Q: The target is a SnoaL-like domain-containing protein from Actinomycetes.
Target sequence: MPSDDDAEIRAVLLLAAFLADEGELTDYDRVYTRDATWSAGGTTQTGLEAIIAASQGRRDSGLTGAGSHNRHVTMPVSVTIDHDQAEAVSYFMFVTSTNATPQIKMFSTYRDKLRRTENGWRITERVNRPG
Starting binder: SEKEKIYKELVSLLRKSIEKLKKRKDKDEATEKVIDKLESFLVMVKYGFDIFDEVKDFYKELSKEKKSDKKVTPEFFEILEQVLKKAKELRKQQ

Modelled complex:
């Protein structure tokens, strides 16, 4: 049903943020397709393994992960569905010091393309643009 | 790689600059603003963003504030100029 698809897509977008913050990065296959792309600043990560590796790099630097006290505060604001494809826009704030006086360090917009797979909706393309 | 080397240098520059400014005994509102902005740039760099234009815009903003706020010191511009140089070098690797 279309309303079920909208809810599922929004849940995928929110799960992606949770996985980046505190979840298991190998669970990214629940939110991205294996051939997905992730782009920022003219640089593209191609394929699930590249996307995981980039997120792991941010974990290794202490920017993300359990115990970092940093969070992606993500809000899906637009979802448009056309059969088995969808586009979404989300805003997020990267917030630090969430266990003290929280500070907003970055505001970004995700522009996503999604596809319905045998296992549910997955992101096929994510473009991260500051502002 | 050369890109990774420059990236690490930019991250190190931002971290050291933030640490230096945080150690100032008489931190004021201008210093806190620069610290906050450098922290934002550091997050952006770690997400793969090209920060050159954002740093340049902040430099221009700070230059205008210097005319009316004597707490805006040359040290801030020295830091931002170094950051601009490294950001430009990193841009050339893309």
């Amino acid at each position: 049903m279309p309303s079920d698809d909208d809810a599922e897509i929004r849940a995928v977008l929110l799960l992606a943020a949770f996985l980046a913050d505190e979840g298991e990065l190998t669970d990214y296959d629940r939110v991205y397709t294996r051939d997905a792309t992730w782009s920022a600043g003219g640089t593209t990560q191609t394929g699930l393994e590249a996307i995981i590796a980039a997120s792991q790099g941010r974990r290794d630097s202490g920017l993300t992960g359990a115990g970092s006290h940093n969070r992606h505060v993500t809000m899906p604001v637009s979802v448009t569905i056309d059969h088995d494809q969808a586009e979404a826009v989300s805003y997020f704030m990267f917030v630090t010091s969430t266990n003290a006086t929280p500070q907003i360090k970055m505001f970004s917009t995700y522009r996503d393309k999604l596809r319905r797979t045998e296992n549910g909706w997955r992101i096929t393309e994510r473009v991260n643009r500051p502002g | 790689s050369e890109k990774e080397k420059i990236y690490k240098e930019l991250v190190s520059l931002l971290r050291k600059s933030i640490e230096k400014l945080k150690k100032r005994k008489d931190k004021d509102e201008a210093t806190e603003k620069v610290i906050d902005k450098l922290e934002s740039f550091l997050v952006m760099v770690k997400y793969g963003f090209d920060i050159f234009d954002e740093v340049k815009d902040f430099y221009k903003e700070l230059s205008k504030e210097k005319k009316s706020d004597k707490k805006v010191t040359p040290e801030f511009f020295e830091i931002l100029e170094q950051v601009l140089k490294k950001a430009k070098e990193l841009r050339k690797q893309q």
Every structure and every ranking discussed here is computed, not measured in a laboratory. The starting design is the first reference. What does I18M/V43I/P74D/F77Y do to it?

A: Only one of the four binder positions meets the target. Val43, on helix 2, sits against the target's Phe94 and Met106; Ile18, Pro74 and Phe77 have no steady contact. The variant is predicted to be neutral, so the reference stays as it was. Ile43 keeps both neighbours and also reaches the target's Leu63 and Lys105. The slightly larger aliphatic side chain apparently adds little that counts.

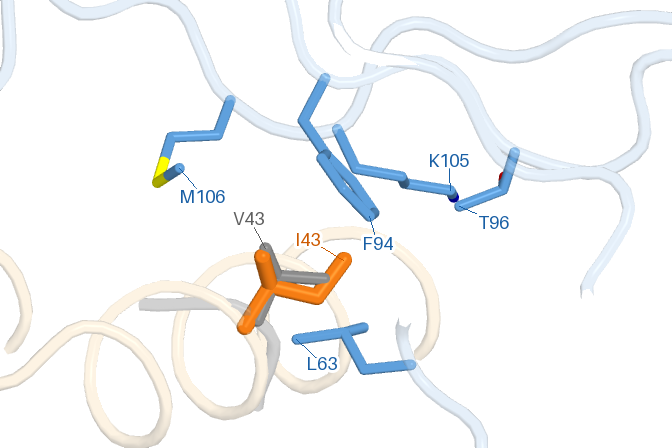
Close-up of V43I, with the old side chain in gray, the new one in orange and the target's Leu63, Phe94, Thr96, Lys105 and Met106 in blue. These views use one predicted model apiece and draw its polar contacts as dashes; the discussion ignores those that don't recur across predictions.

Q: On the same reference, what about E39N/K46I/Y47M/E54A?

A: Three of these binder residues work at the interface from helix 2. Glu39 forms a salt bridge with the target's Lys105, Lys46 lies along Leu63, and Tyr47 nestles among Trp38, Arg58, Leu63, His72, Phe94 and Met106, with a hydrogen bond to His72. Glu54, on helix 3, has no steady contact. This variant ranks worse and is not carried forward. The model no longer places the binder with confidence, so there are no new contacts to read. Losing the negative charge facing Lys105 and the aromatic ring at 47 may both matter, but the replacements can't be separated.

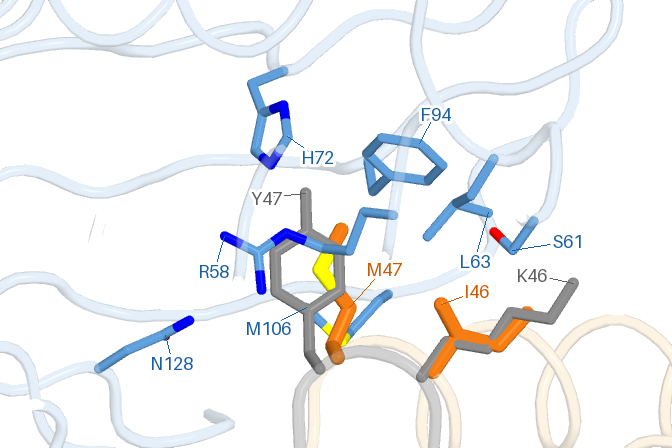
Close-up of K46I and Y47M, with the target's Arg58, Ser61, Leu63, His72, Phe94, Met106 and Asn128.

Q: Now a single replacement, F49H, in the loop after helix 2?

A: Phe49 touches the target's Ala40, Met106, Asn128, Arg129 and Pro130, a mix of greasy and polar surfaces. The variant scores above the reference and becomes the new one. His49 gives up Ala40 and Met106 but stays against Asn128, Arg129 and Pro130. A ring with polar character probably suits these partly polar neighbours better than a purely hydrophobic one. With nothing else altered, the gain belongs to this replacement.

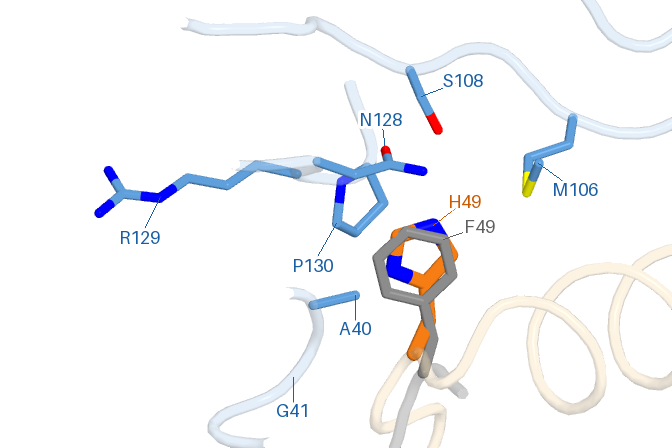
Close-up of F49H, with the target's Ala40, Gly41, Met106, Ser108, Asn128, Arg129 and Pro130.

Q: With His49 in the reference, what follows from S40D/Y47W/E54H/Q94K?

A: Ser40, on helix 2, hydrogen-bonds to the backbone of the target's Lys105, and Tyr47 holds its place among the aromatic and hydrophobic residues described above. Glu54 merely grazes Pro130, while Gln94, at the binder's C-terminal end, brushes Gly41, Gly42 and Thr43. Predicted affinity decreases greatly, and the reference is kept. No reliable pose remains. Trp47 is still aromatic but bulkier than tyrosine, so it may not fit the same space; the other three replacements could equally be involved.

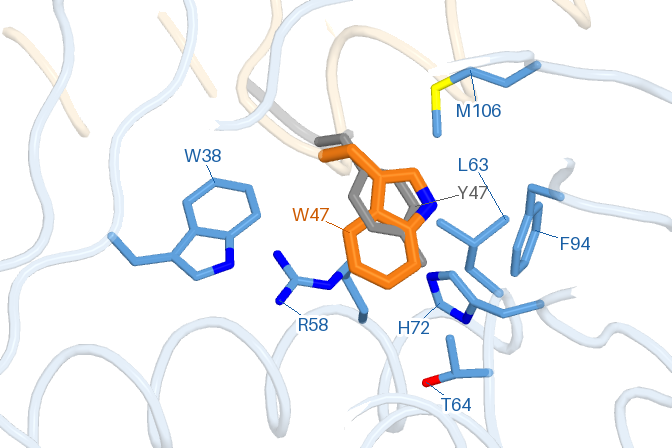
Close-up of Y47W, with the target's Trp38, Arg58, Leu63, Thr64, His72, Phe94 and Met106.

Q: And E39A/S40N/V43P/E54D on that reference?

A: The first three positions share helix 2: Glu39 pairs with the target's Lys105 through charge, Ser40 hydrogen-bonds to that residue's backbone, and Val43 rests on Phe94 and Met106. Glu54 has only marginal contact with Pro130. The variant ranks far worse and is dropped, with its binding pose left uncertain. Proline generally disrupts a helix, so V43P is a likely contributor, though E39A also removes a charge partner for Lys105.

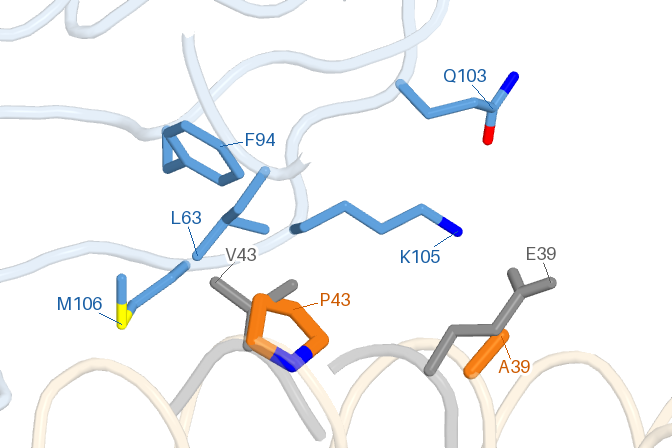
Close-up of E39A and V43P, with the target's Leu63, Phe94, Gln103, Lys105 and Met106.

Q: What if the reference takes K3N/K46S/Y47A/G48S?

A: Lys3, on helix 1, hydrogen-bonds to the target's Thr43. Lys46 lies on Leu63, Tyr47 fills its aromatic site, and Gly48, in the loop, skims Ala40 and Gly41. This variant scores far below the reference, which stands. Here the pose can be read. Ala47 has only faint contact with Trp38, Ala40, Met106 and Asn128, and Asn3 just grazes Thr43. Ser46 shifts to Arg58, with a hydrogen bond from its own backbone, Ser48 meets Ala40, and the binder's Val43 picks up Lys105. Those small gains probably don't replace the large side chain lost at 47.

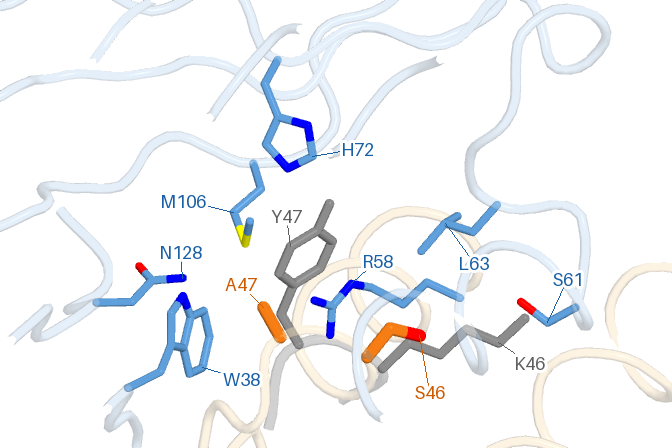
Close-up of K46S and Y47A, with the target's Trp38, Arg58, Ser61, Leu63, His72, Met106 and Asn128.

Q: Does D36S/V43L/K46R/E54L change the picture?

A: Asp36, near the start of helix 2, forms a salt bridge with the target's Lys105. Val43 covers Phe94 and Met106, Lys46 touches Leu63, and Glu54 barely meets Pro130. The variant is predicted to be strongly deleterious, leaving the reference unchanged. Its pose is too uncertain to show what the new side chains do. The four replacements are individually moderate, and nothing in the contacts singles one out.

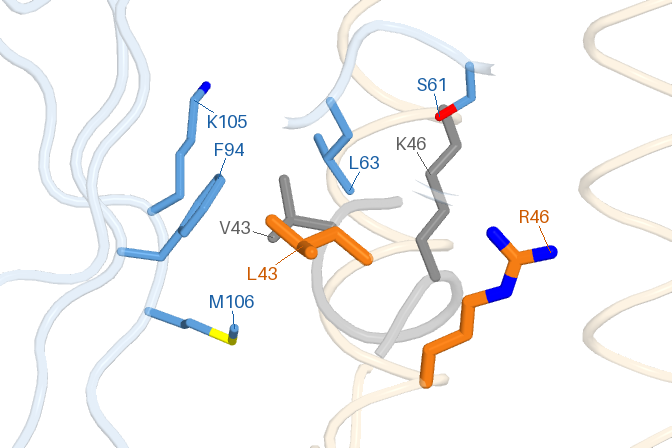
Close-up of V43L and K46R, with the target's Ser61, Leu63, Phe94, Lys105 and Met106.

Q: How does D36S/K46L/Y47K/H49F fare on the reference?

A: The residues being replaced are Asp36, paired with the target's Lys105; Lys46, against Leu63; Tyr47, in its aromatic site; and His49, beside Asn128, Arg129 and Pro130. Predicted affinity falls by a large margin, so none of the four is kept. Leu46 still meets Leu63, and Phe49 regains Ala40 and Met106. Ser36 scarcely reaches Lys105. Lys47 keeps a hydrogen bond to His72 and touches Phe92 and Met106, but its positive charge lies close to that of Arg58. That repulsion is a plausible cause, though not an isolated one. A new hydrogen bond from the binder's Arg15 to the backbone of Ser61 doesn't rescue the ranking.

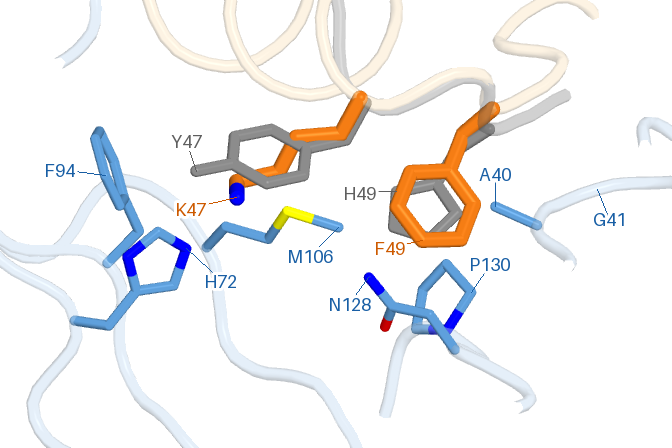
Close-up of Y47K and H49F, with the target's Ala40, Gly41, His72, Phe94, Met106, Asn128 and Pro130.

Q: Still on the His49 reference, consider K46L/Y47F/D50H/Q94L.

A: Lys46 lies along the target's Leu63, and Tyr47 combines its broad contacts with a hydrogen bond to His72. Asp50, in the loop, only skims Gly41, and Gln94 has slight contact with Gly41, Gly42 and Thr43. The variant ranks better and becomes the reference. Leu46 stays on Leu63. Phe47 gives up Trp38 and the hydrogen bond but keeps Arg58, Leu63, His72, Phe94 and Met106. His50 now hydrogen-bonds to the backbone of Gly41, and Leu94 settles on Gly42. Elsewhere, the binder's Arg15 hydrogen-bonds to the backbone of Ser61, and its Val43 adds Leu63 and Lys105. Less polar side chains beside hydrophobic surface may help, but the four arrive together and share the credit.

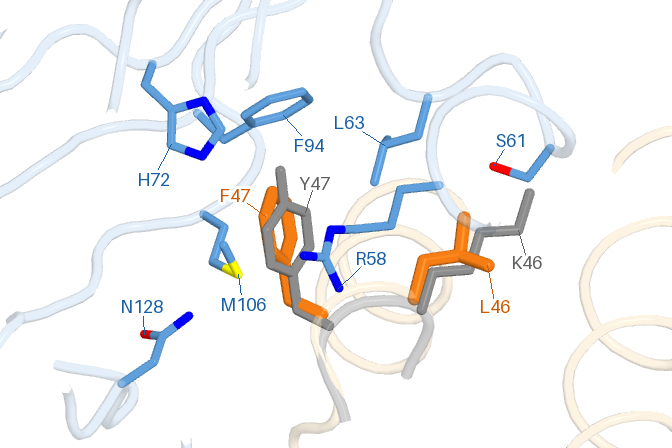
Close-up of K46L and Y47F, with the target's Arg58, Ser61, Leu63, His72, Phe94, Met106 and Asn128.

Q: From this new reference, what does S40Y/V43D/H49Y/H50M do?

A: Ser40 contacts the target's Lys105 and hydrogen-bonds to its backbone. Val43 sits among Leu63, Phe94, Lys105 and Met106. His49 now hydrogen-bonds to Ser108 and Asn128 while touching Met106, Arg129 and Pro130, and His50 holds Gly41. The variant ranks far lower, and the reference is retained. The model finds no dependable placement. V43D puts a charged group where the surroundings are mostly hydrophobic, a probable penalty even with Lys105 nearby, but all four positions were in use.

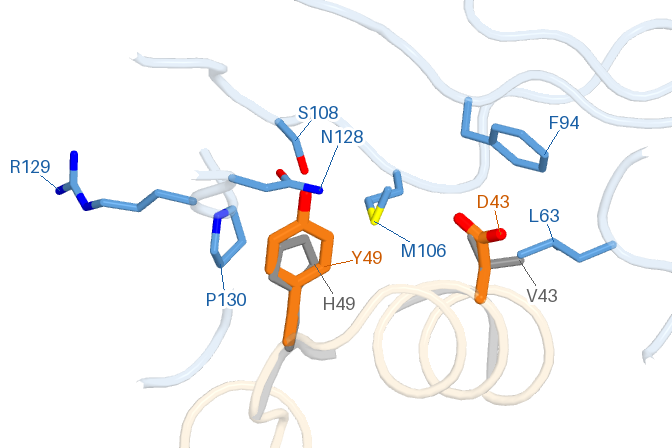
V43D and H49Y laid onto the earlier design's pose, with the target's Leu63, Phe94, Met106, Ser108, Asn128, Arg129 and Pro130.

Q: And K3F/S40D/L46K/F47P?

A: Lys3 touches and hydrogen-bonds to the target's Thr43, Ser40 holds the backbone of Lys105, Leu46 covers Leu63, and Phe47 occupies the aromatic site. The variant is predicted to be highly deleterious, so the reference remains. No trustworthy pose survives. F47P removes an aromatic side chain and puts a helix-disrupting residue in helix 2, which is a likely reason, though the bundle doesn't prove it.

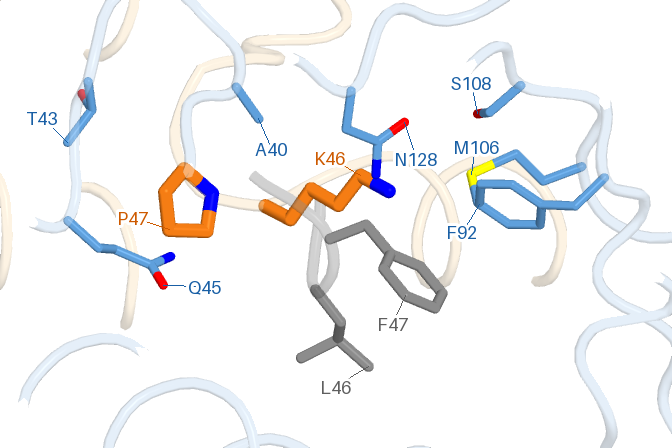
L46K and F47P laid onto the earlier design's pose, with the target's Ala40, Thr43, Gln45, Phe92, Met106, Ser108 and Asn128.

Q: What comes of K3Y/D28N/D36S/F52Y on the same reference?

A: Lys3 contacts the target's Thr43 and hydrogen-bonds to it, and Asp36 forms its salt bridge with Lys105. Asp28, in a loop, and Phe52, on helix 3, have no steady contact. The variant scores above the reference and replaces it. Tyr3 remains against Thr43 without the hydrogen bond, while Ser36 trades the salt bridge for a hydrogen bond to Lys105. Positions 28 and 52 still touch nothing steadily, and the binder's Met44 loses Pro130. The listed contacts, if anything, shrink, so they don't explain the improvement.

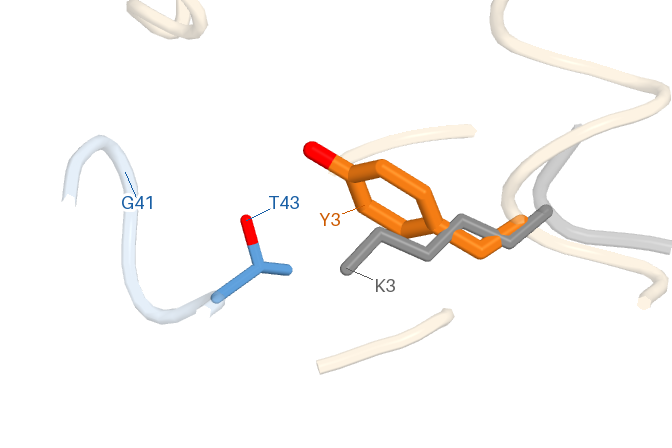
Close-up of K3Y, with the target's Gly41 and Thr43.

Q: With those four in place, how does R15L/S36V/V43A/H49M do?

A: Arg15, on helix 1, hydrogen-bonds to the backbone of the target's Ser61; Ser36 hydrogen-bonds to Lys105; Val43 meets Phe94, Lys105 and Met106; and His49 hydrogen-bonds to Ser108 beside Asn128, Arg129 and Pro130. Predicted affinity decreases sharply, and the reference holds. The pose is not reliable. Three of the replacements remove side chains that hydrogen-bond to the target, a probable part of the loss, while V43A also trims a hydrophobic contact.

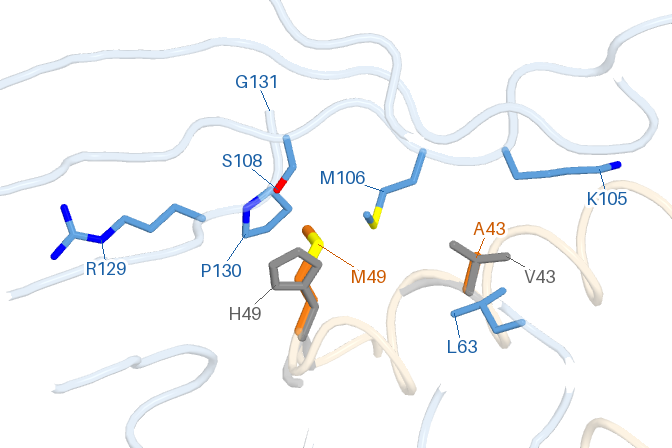
V43A and H49M laid onto the earlier design's pose, with the target's Leu63, Lys105, Met106, Ser108, Arg129, Pro130 and Gly131.

Q: What about Y3K/V43I/F47Y/H49F, three of which restore starting residues?

A: In the reference, Tyr3 lies on the target's Thr43, Val43 on Phe94, Lys105 and Met106, and Phe47 in the aromatic site, while His49 hydrogen-bonds to Ser108. The variant ranks far below the reference and is set aside. Many contacts nevertheless survive: Ile43 adds Leu63, Tyr47 regains Trp38 and the hydrogen bond to His72, and Phe49 regains Ala40 and Met106. Lys3 only grazes Thr43, the binder's Ser40 loses side-chain contact with Lys105, and Leu94 leaves Gly42. Losing the polar ring at 49 may contribute, but the contacts don't account for so large a drop.

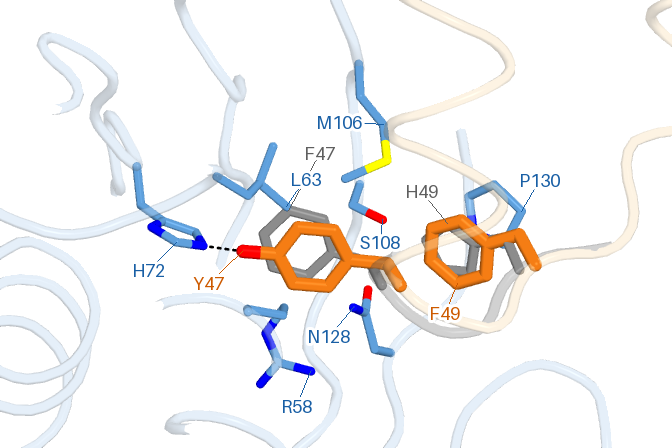
Close-up of F47Y and H49F, with the target's Arg58, Leu63, His72, Met106, Ser108, Asn128 and Pro130.

Q: And S40D/V43I/H49Y/H50L?

A: Ser40 and His50 hydrogen-bond to the backbones of the target's Lys105 and Gly41, respectively. Val43 covers Phe94, Lys105 and Met106, and His49 hydrogen-bonds to Ser108. Again the variant ranks far worse, and the reference is unchanged. With no confident placement, the new contacts are unknown. H50L takes away a side chain able to hydrogen-bond to Gly41, one possible factor among four.

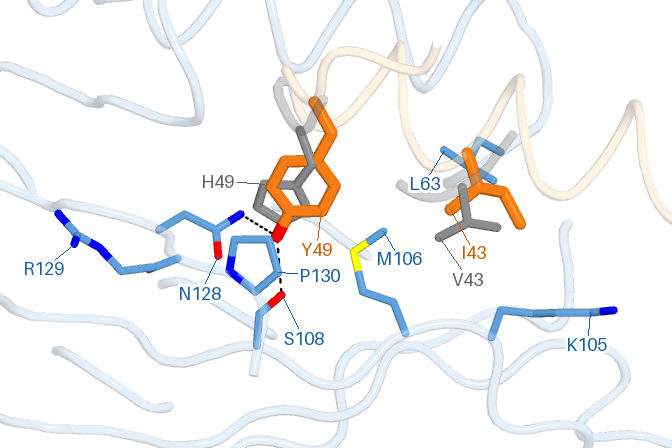
Close-up of V43I and H49Y, with the target's Leu63, Lys105, Met106, Ser108, Asn128, Arg129 and Pro130.

Q: Does the reference accept S40W/M44G/G48W/H49D?

A: Ser40 holds the backbone of the target's Lys105, Met44 lies on Met106, Gly48 skims Ala40 and Gly41, and His49 hydrogen-bonds to Ser108. The variant is predicted to be severely deleterious and is rejected. Its pose can't be trusted. Two small residues become bulky tryptophans, while M44G strips a hydrophobic side chain from helix 2; either change in size could plausibly upset the fit.

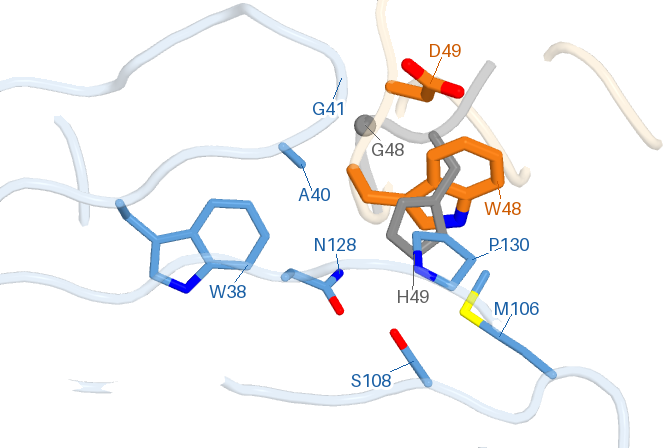
Close-up of G48W and H49D, with the target's Trp38, Ala40, Gly41, Met106, Ser108, Asn128 and Pro130.

Q: What happens with the milder set E39D/V43I/M44V/H49N?

A: Glu39 contacts the target's Lys105 and pairs with its charge. Val43 meets Phe94, Lys105 and Met106, Met44 also touches Met106, and His49 hydrogen-bonds to Ser108 beside Asn128, Arg129 and Pro130. This variant ranks worse, so the reference stays. Asp39 keeps the salt bridge but loses the broader contact. Ile43 gains Leu63 and loses Met106, while Val44 stays on Met106. Asn49 hydrogen-bonds to the backbone of Gly41 but otherwise keeps only Pro130, and the binder's Ser40 loses side-chain contact with Lys105. The shorter acid and the missing ring at 49 probably reduce coverage.

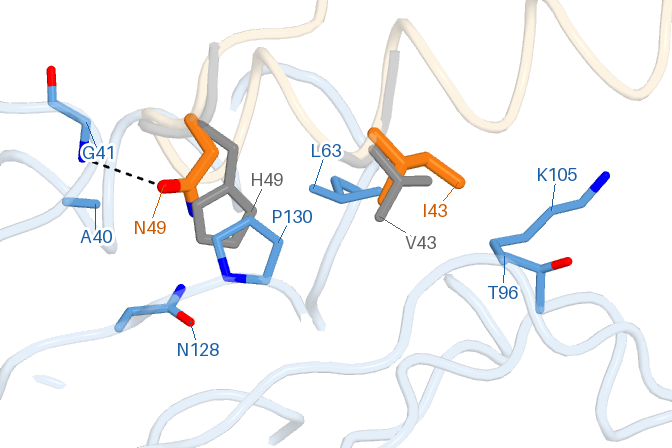
Close-up of V43I and H49N, with the target's Ala40, Gly41, Leu63, Thr96, Lys105, Asn128 and Pro130.

Q: And R24K alone?

A: Arg24 sits in a loop with no steady target contact. The replacement is predicted to be neutral, and the reference is kept. Lys24 touches nothing steadily either and carries the same positive charge, so little change is unsurprising.

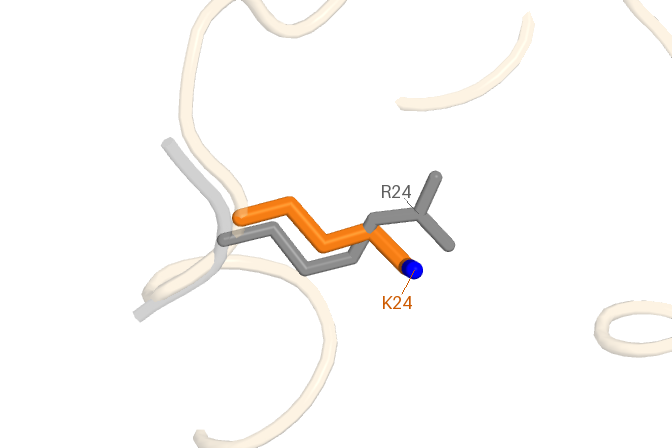
Close-up of R24K, where no target residue is close enough to be drawn.

Q: Which design is the overall best?

A: It is the reference set by K3Y/D28N/D36S/F52Y, which also carries F49H and K46L/Y47F/D50H/Q94L. It ranks far better than the starting design, with a confident predicted interface.
Final binder: SEYEKIYKELVSLLRKSIEKLKKRKDKNEATEKVISKLESFLVMVLFGHHIYDEVKDFYKELSKEKKSDKKVTPEFFEILEQVLKKAKELRKQL

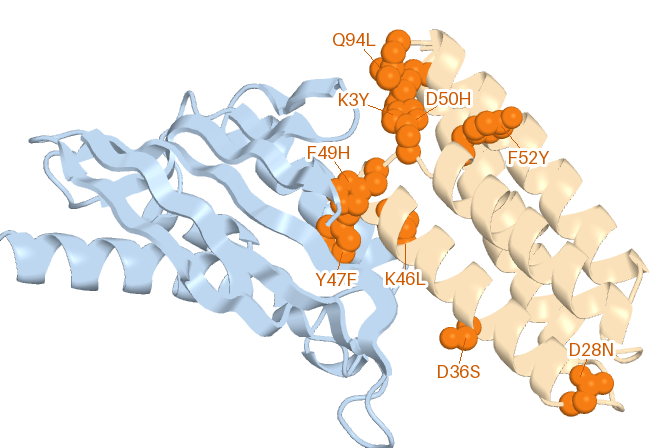
The whole final complex, with the target in pale blue, the binder in pale orange and the side chains that differ from the start as orange spheres.

Q: So what does this target want from a binder?

A: The predictions favor a helix 2 that lays a hydrophobic and aromatic face on the target, with polar groups around it. At 47, Phe or Tyr fills the site formed by Arg58, Leu63, His72, Phe94 and Met106; variants with Met, Trp, Ala, Lys or Pro there all rank lower, always alongside other replacements. Position 43 suits Val. Ile reaches more of the target but never brings a gain, and Pro, Asp, Leu and Ala appear only in losing bundles. Met44 covers Met106, and Leu46 matches Leu63, though Lys46 also served in the starting design.

Around Lys105, the predictions favor keeping Glu39 for its charge and Ser40 for its hydrogen bond to the backbone. Position 36 works as Asp or Ser. In the loop, His49 has the clearest support, because F49H was tried alone; its neighbours include Ser108, Asn128, Arg129 and Pro130. His50 can hydrogen-bond to the backbone of Gly41, and Arg15 to that of Ser61. Tyr3 and Leu94 add contact at Thr43 and Gly42, with their separate value untested.

What to avoid is proline within helix 2, a charge at 43 or a positive one at 47, and bulk at 40. These cautions come from combined replacements, so they are sensible expectations, not isolated effects.